How can a binder grip a mostly helical surface where aromatic and aliphatic side chains lie among acids, lysines and asparagines? It has to cover the greasy parts while leaving the polar groups either a partner or access to water. That is the problem a site on the bacterial ribonuclease VapC sets for a nanobody. Every structure and binding outcome here is computed, not measured.

Target sequence: MNKRILVDTSIWVEYFNRPESEYAQRLAEFLEMEAVCVTGIILAELLQGAKTDAEFELLRKNLKVLPLLKESEKTWEKVGKLSFELQRKGTVIPLTDCLIAVLAQENNCQVFTLHNHFTHVPQLEII

Starting nanobody: QVQLQESGGGVVGPGGSLRLACAFSGRNQRLHTIAWFRQTPGEERDFVAAIVLINNGTSYGDFVEGRFTITRDNAKNTVNLQMNFLKPEDTADYYCAASRLIAGINNFQYWGQGTQVTVSS

Folding the sequences together gives this model.
């Protein structure tokens, strides 16, 4: 089975702003394979970065075509647990990144990101 | 391999209407988003409108102010821009653009040759 790829905001920003970059070209390949998924927090981060109403609406309509990974009450408990355990090991990761990591774990997704933080999360496949 | 051909440009008086069409070919390639841009000499291209083909979601540039409508004609394999209440400021070369993938305003891959719209006073 081909695993889905959860692409975080850092990669999406490259894709939209620097379409010639290596990261943008890799995302384009994953989009052609129909392997990419999104989370609510990633959608929100992308939308808040829009500079015009036209850009906002275009992003919103385009991103709706991607599978959305949804959190449950258990997702939030796992997010709290992950953040708590990492802090006790001396690692502080933004709670939003913990949410992304947990959703990737719950859905057996690989994570495509520019952020080194995700390497601290156990049993997370980073590409 | 994707070919885009604009048509429907011309000269019209203020307050008039024009309907632009973008015919696309290259049946071996699926398209995700089709857009219209415009450009006057010496200026950057302005985003006019886009349609996401799978869900027909639309977006419009702020200057459109409800005067233009982008629609898809599946039977003719075209995307149309209905332009109403035209102003002299709408005078420009109008370009059709397409992407095979999710596109922001800056990452369309395929472009037509353009069609001139002139709104004469």
């Amino acid at each position: 089975m081909n695993k889905r790829i959860l692409v975080d905001t850092s990669i999406w920003v490259e894709y939209f702003n620097r379409p010639e970059s290596e990261y943008a070209q890799r995302l384009a390949e994953f989009l052609e394979m129909e392997a990419v998924c999104v989370t609510g927090i990633i959608l929100a981060e992308l939308l808040q970065g829009a500079k015009t109403d036209a850009e906002f609406e275009l992003l919103r309509k385009n991103l709706k075509v991607l599978p959305l990974l949804k959190e449950s009450e258990k997702t939030w408990e796992k997010v709290g647990k992950l953040s708590f355990e990492l802090q006790r090991k001396g690692t502080v990761i933004p709670l939003t990144d913990c949410l992304i990591a947990v959703l990737a774990q719950e859905n057996n997704c690989q994570v495509f990101t520019l952020h080194n933080h995700f390497t601290h999360v156990p049993q997370l496949e980073i590409i | 391999q994707v070919q885009l051909q604009e048509s429907g440009g011309g000269v019209v008086g203020p307050g008039g209407s024009l309907r632009l069409a973008c015919a696309f070919s290259g049946r071996n390639q699926r398209l995700h988003t089709i857009a219209w841009f415009r450009q006057t000499p010496g200026e950057e291209r302005d985003f006019v409108a886009a349609i996401v083909l799978i869900n027909n979601g639309t977006s419009y540039g702020d200057f459109v102010e409800g005067r233009f409508t982008i629609t898809r004609d599946n039977a003719k394999n075209t995307v149309n821009l209905q332009m109403n209440f035209l102003k002299p400021e709408d005078t420009a070369d109008y370009y059709c653009a397409a992407s095979r993938l999710i596109a922001g305003i800056n990452n369309f891959q395929y472009w037509g040759q353009g069609t001139q719209v002139t709104v004469s006073s």

Residues are numbered sequentially along each chain, not by an antibody scheme. Each mutant is made from the incumbent, the best nanobody so far.

The first mutant changes Arg100 to Tyr and Gly104 to Phe, both in CDR3. Arg100 forms a salt bridge with target Glu32, while Gly104 grazes target Phe16 and Leu58. Following these substitutions, the complex shows greatly impaired predicted binding. Phe104 reaches target Phe16, Glu55 and Leu59, but Tyr100 finds no stable partner and binder Leu101 leaves target Leu31 and Glu32. The added packing apparently cannot repay the losses.

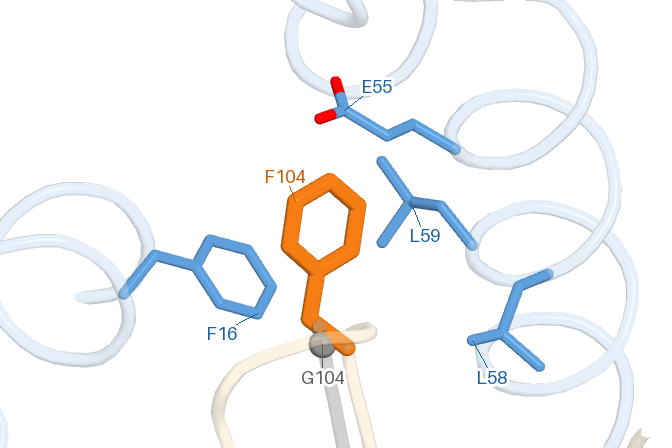
Gly104 to Phe, with the old residue gray, the new one orange, and target Phe16, Glu55, Leu58 and Leu59 blue. The close-ups each come from a single predicted structure, whose polar contacts are dashed; the text follows the consensus of the predictions, so the two can differ.

Next come Ser59 to Phe in CDR2 and Gly104 to Val. Ser59 hydrogen-bonds to the backbone of target Ala54 and lies against target Glu57 and Leu58. As far as binding goes, the pair is predicted to be highly detrimental. No reliable pose emerges; either larger side chain might crowd the target.

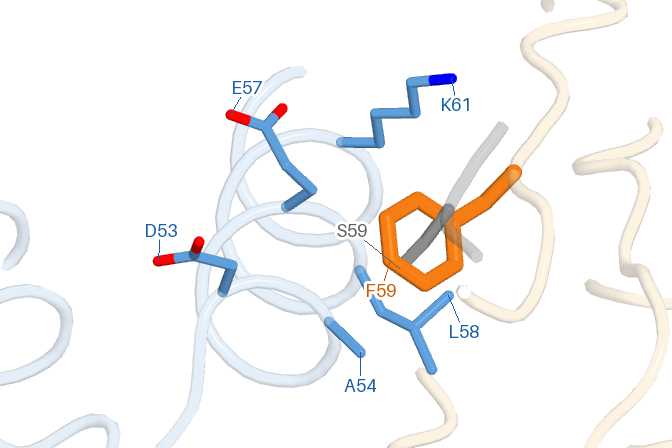
Ser59 to Phe beside target Ala54, Glu57 and Leu58.

Another mutant takes Thr58 to Trp in CDR2 and Ile102 to Trp in CDR3. Thr58 only brushes target Lys61, whereas Ile102 nestles among target Trp12, Phe16, Asn62, Val65 and Leu66, its backbone hydrogen-bonded to target Tyr15. This variant is expected to bind far less strongly. Its placement is uncertain, but an indole may be too large for the space around position 102.

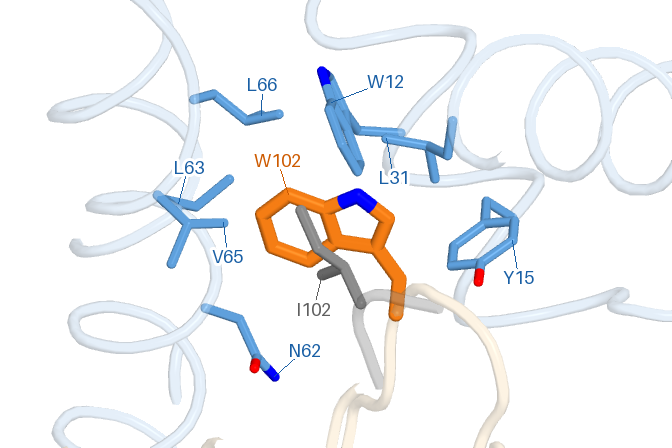
Ile102 to Trp among target Trp12, Tyr15, Asn62 and Leu66.

Now consider Thr58 to Asp, Ile102 to Thr and Asn106 to Lys. Asn106, in CDR3, skims target Phe16 and Pro19. Should these substitutions be made, recognition is predicted to deteriorate sharply. There is no dependable pose to inspect, though a hydroxyl in Ile102's greasy surroundings is one plausible cost.

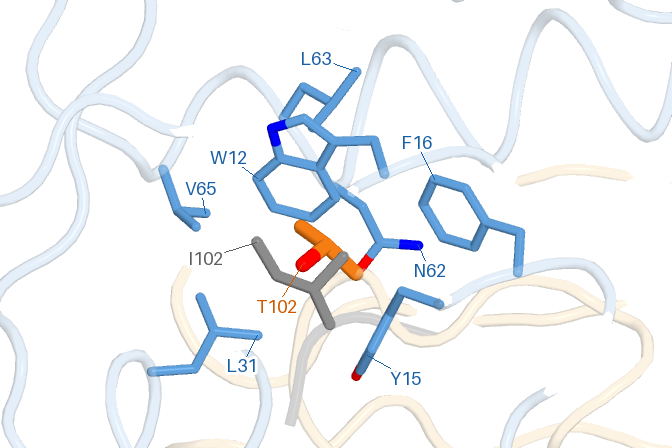
Ile102 to Thr, superimposed on the incumbent's pose, near target Trp12, Phe16 and Leu31.

Ile105 to Arg replaces a CDR3 side chain that rests against target Glu55. Following this substitution, modelled binding is severely impaired. The arginine makes no lasting contact, so a nearby acid is no guarantee of a salt bridge.

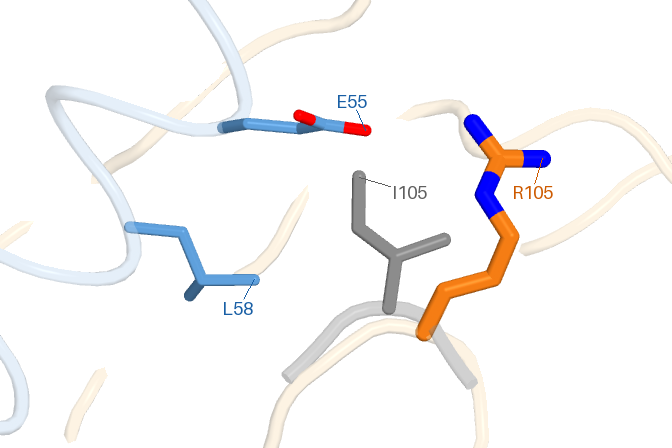
Ile105 to Arg with target Glu55 and Leu58.

Leu101 to Gly and Ile102 to Val shorten adjacent CDR3 residues, of which Leu101 covers target Ala28, Leu31 and Glu32. For binding, the combination is computed to be very detrimental. No trustworthy pose results. Glycine may both remove packing and loosen the loop, but this mutant cannot separate the substitutions.

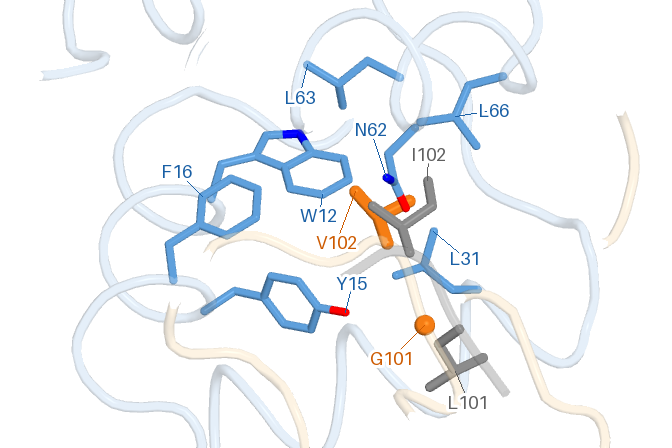
Leu101 to Gly and Ile102 to Val near target Trp12, Leu31 and Leu66.

The next mutant combines Thr33 to Ser, Ile102 to Leu and Asn106 to Leu. Thr33, in CDR1, hydrogen-bonds to target Asn62. The variant is predicted to bind much less strongly. Without a settled pose, contacts cannot say why.

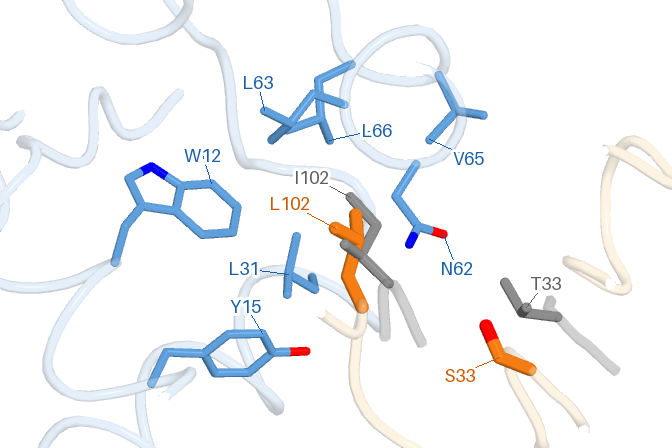
Thr33 to Ser and Ile102 to Leu near target Tyr15, Asn62 and Val65.

Arg100 to Tyr now comes alone, again replacing the partner of target Glu32. Should it be made, recognition is expected to deteriorate, though less than with Phe104 alongside. Tyrosine leans on Glu32 but cannot pair with its charge, and binder His32 loses its hydrogen bond to target Asn62. The salt bridge seems worth keeping.

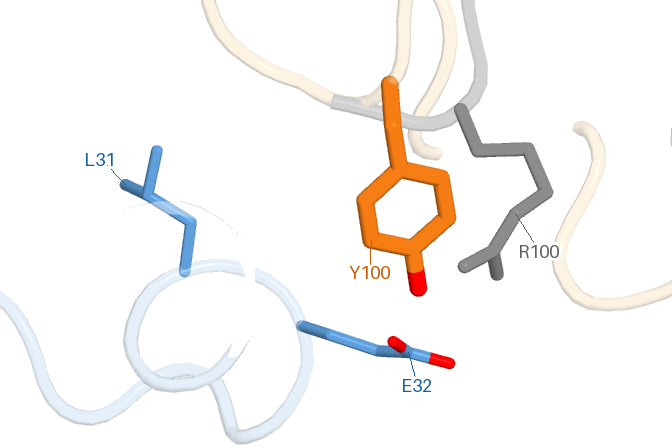
Arg100 to Tyr beside target Leu31 and Glu32.

Gly57 to Asp adds a side chain where CDR2 just reaches target Lys61. Following this substitution, the complex shows greatly improved predicted binding, and the mutant replaces the starting design as incumbent. Asp57 lies against Lys61 and forms a salt bridge with target Lys64, while binder Ile102 gains target Leu31 and Leu63. Matching the lysines' charge probably outweighs the hydrogen bonds lost from binder Asn55 and Ser59.

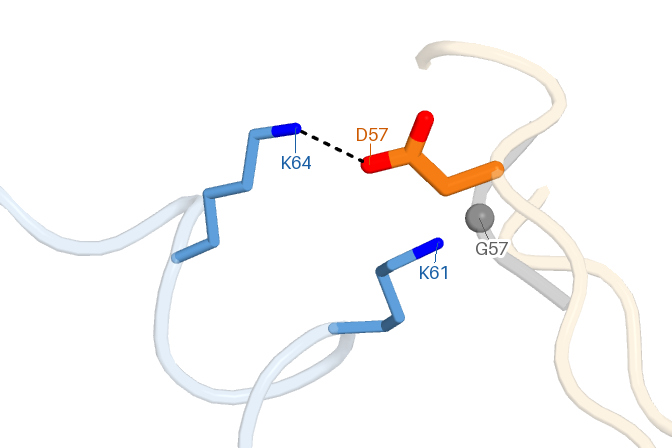
Gly57 to Asp with target Lys61 and Lys64.

Asp57 to Asn, Ser59 to Lys and Ile105 to Leu come together. In the incumbent, Asp57 pairs with target Lys64, Ser59 meets target Glu57, and Ile105 touches target Glu55 and Leu58. As far as predicted binding goes, the trio is strongly detrimental. The pose is unresolved; neutralizing Asp57 is a reasonable suspect, but is not isolated.

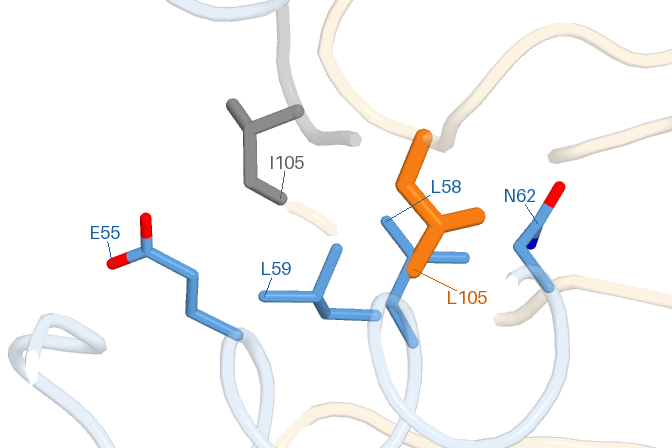
Ile105 to Leu, superimposed on the incumbent's pose, near target Glu55, Leu58, Leu59 and Asn62.

Another trio is His32 to Leu, Ala50 to Ile and Ala103 to Leu, one in each CDR. His32 and the backbone of Ala103 hydrogen-bond to target Asn62, and Ala50 grazes target Leu58. This variant is expected to bind far more weakly. It finds no convincing pose, perhaps because one or both alanine sites lack room.

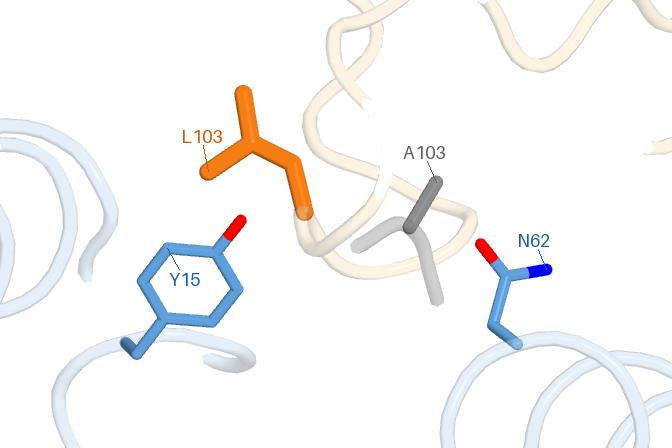
Ala103 to Leu, superimposed on the incumbent's pose, with target Tyr15 and Asn62.

Ile102 to Val, alone, trims a side chain now touching target Phe16, Leu31, Asn62, Leu63 and Leu66. Should it be made, predicted recognition will continue essentially unaltered, so the incumbent stays. Valine keeps target Phe16, Asn62 and Leu66 and the backbone bond to target Tyr15, which apparently suffices. This points to Gly101 as the likelier problem in the earlier pair.

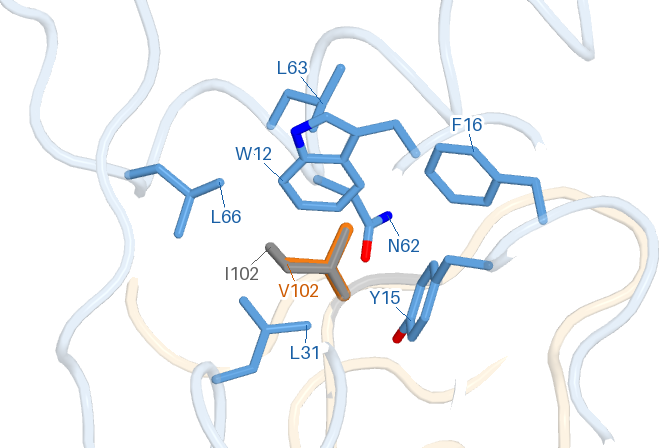
Ile102 to Val among target Tyr15, Phe16, Asn62 and Leu66.

Leu101 to Val is then paired with Ile102 to Val, also shortening the residue over target Ala28, Leu31 and Glu32. Following both substitutions, modelled binding improves, and both pass into the incumbent. Val101 retains target Leu31 and Glu32, Val102 reaches target Trp12, and binder Arg100 adds packing against Glu32. Since Val102 alone is neutral, Val101 makes the difference here, perhaps by letting the loop seat more closely.

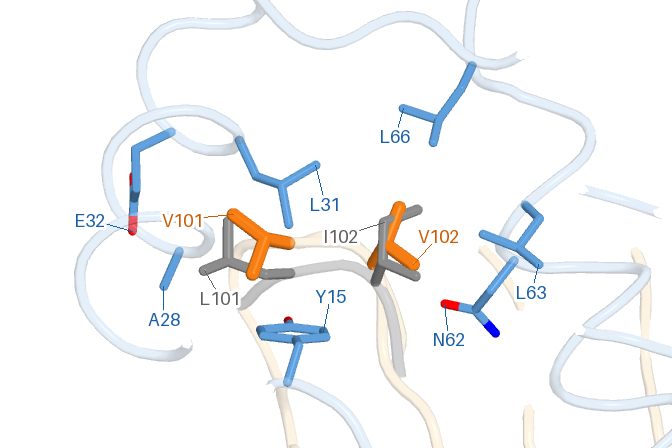
Leu101 to Val and Ile102 to Val near target Ala28, Leu31, Glu32 and Leu66.

Now take Thr33 to Asn, Ile34 to Val and Ile105 to Arg. Thr33 bonds to target Asn62, its neighbour Ile34 has no persistent target contact, and Ile105 rests on target Leu58. For binding, this set is predicted to be detrimental. Asn33 preserves the hydrogen bond, Val34 remains unengaged and Arg105 scarcely reaches Leu58. Binder Val52 and Ile54 lose target Asn62 and Val65 respectively, so thinner packing may be responsible.

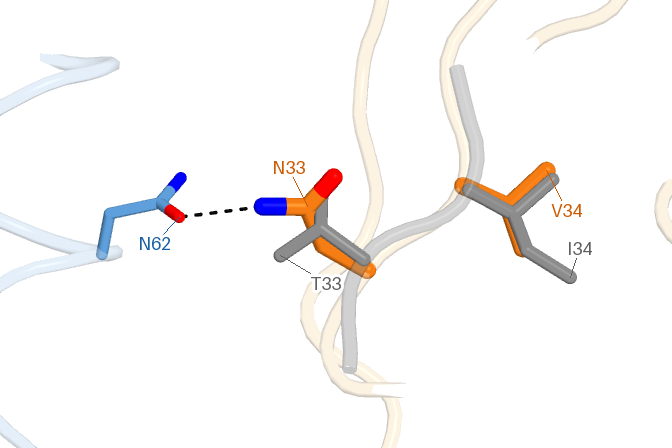
Thr33 to Asn and Ile34 to Val with target Asn62.

A related mutant carries His32 to Leu, Thr33 to Asn and Ile105 to Arg. In the incumbent, His32 lies against target Asn62. This variant is predicted to bind more strongly, and all three substitutions carry forward. Asn33 and Arg105 behave as in the preceding mutant, but Leu32 joins binder Ile54 on target Val65. That hydrophobic contact may explain the gain, although the two mutants also differ at position 34.

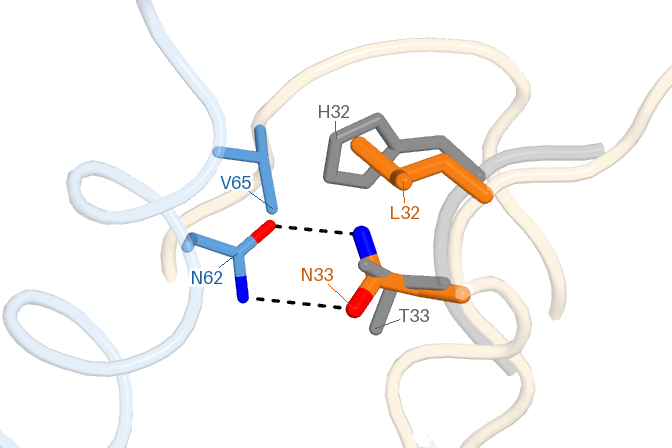
His32 to Leu and Thr33 to Asn with target Asn62 and Val65.

Ser59 to Asp alters the residue resting against target Glu57. Should it be made, recognition is expected to deteriorate greatly, so the incumbent stands. Asp59 holds no stable contact, the pose shifts, and binder Leu32, Phe47 and Val52 lose packing. Repulsion from target Glu57 and Asp53 is a likely cause.

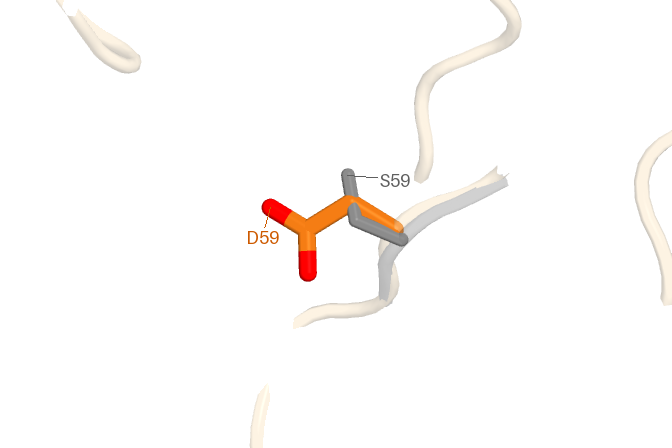
Ser59 to Asp, with the incumbent superimposed on the new pose and no target residue near enough to draw.

The best design overall carries His32 to Leu, Thr33 to Asn, Gly57 to Asp, Leu101 to Val, Ile102 to Val and Ile105 to Arg. Its interface is confidently modelled, and its predicted binding is far better than the starting design's.

Final nanobody: QVQLQESGGGVVGPGGSLRLACAFSGRNQRLLNIAWFRQTPGEERDFVAAIVLINNDTSYGDFVEGRFTITRDNAKNTVNLQMNFLKPEDTADYYCAASRVVAGRNNFQYWGQGTQVTVSS

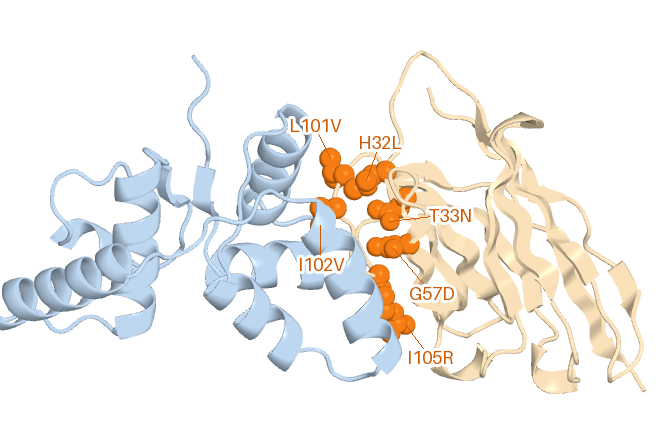
The final complex, with the target pale blue, the binder pale orange and the substituted side chains as orange spheres.

Against this target, the predictions favor charges matched to their local partners: an acid at binder position 57 for target Lys61 and Lys64, and arginine at 100 for target Glu32. They favor compact, branched hydrophobic residues at 101 and 102 over target Trp12, Leu31 and Leu66, and aliphatic residues at 32 and 54 on target Val65. Target Asn62 keeps hydrogen bonds to a polar side chain at binder position 33 and to the backbone at 103. Arginine at 105 is costly alone in the starting design and should not be copied as a gain in itself. The predictions argue against an acid at 59 or tyrosine at 100. Less certainly, because those substitutions come only in combinations, they also discourage glycine at 101, tryptophan or threonine at 102, and added bulk at 50, 59, 103 and 104.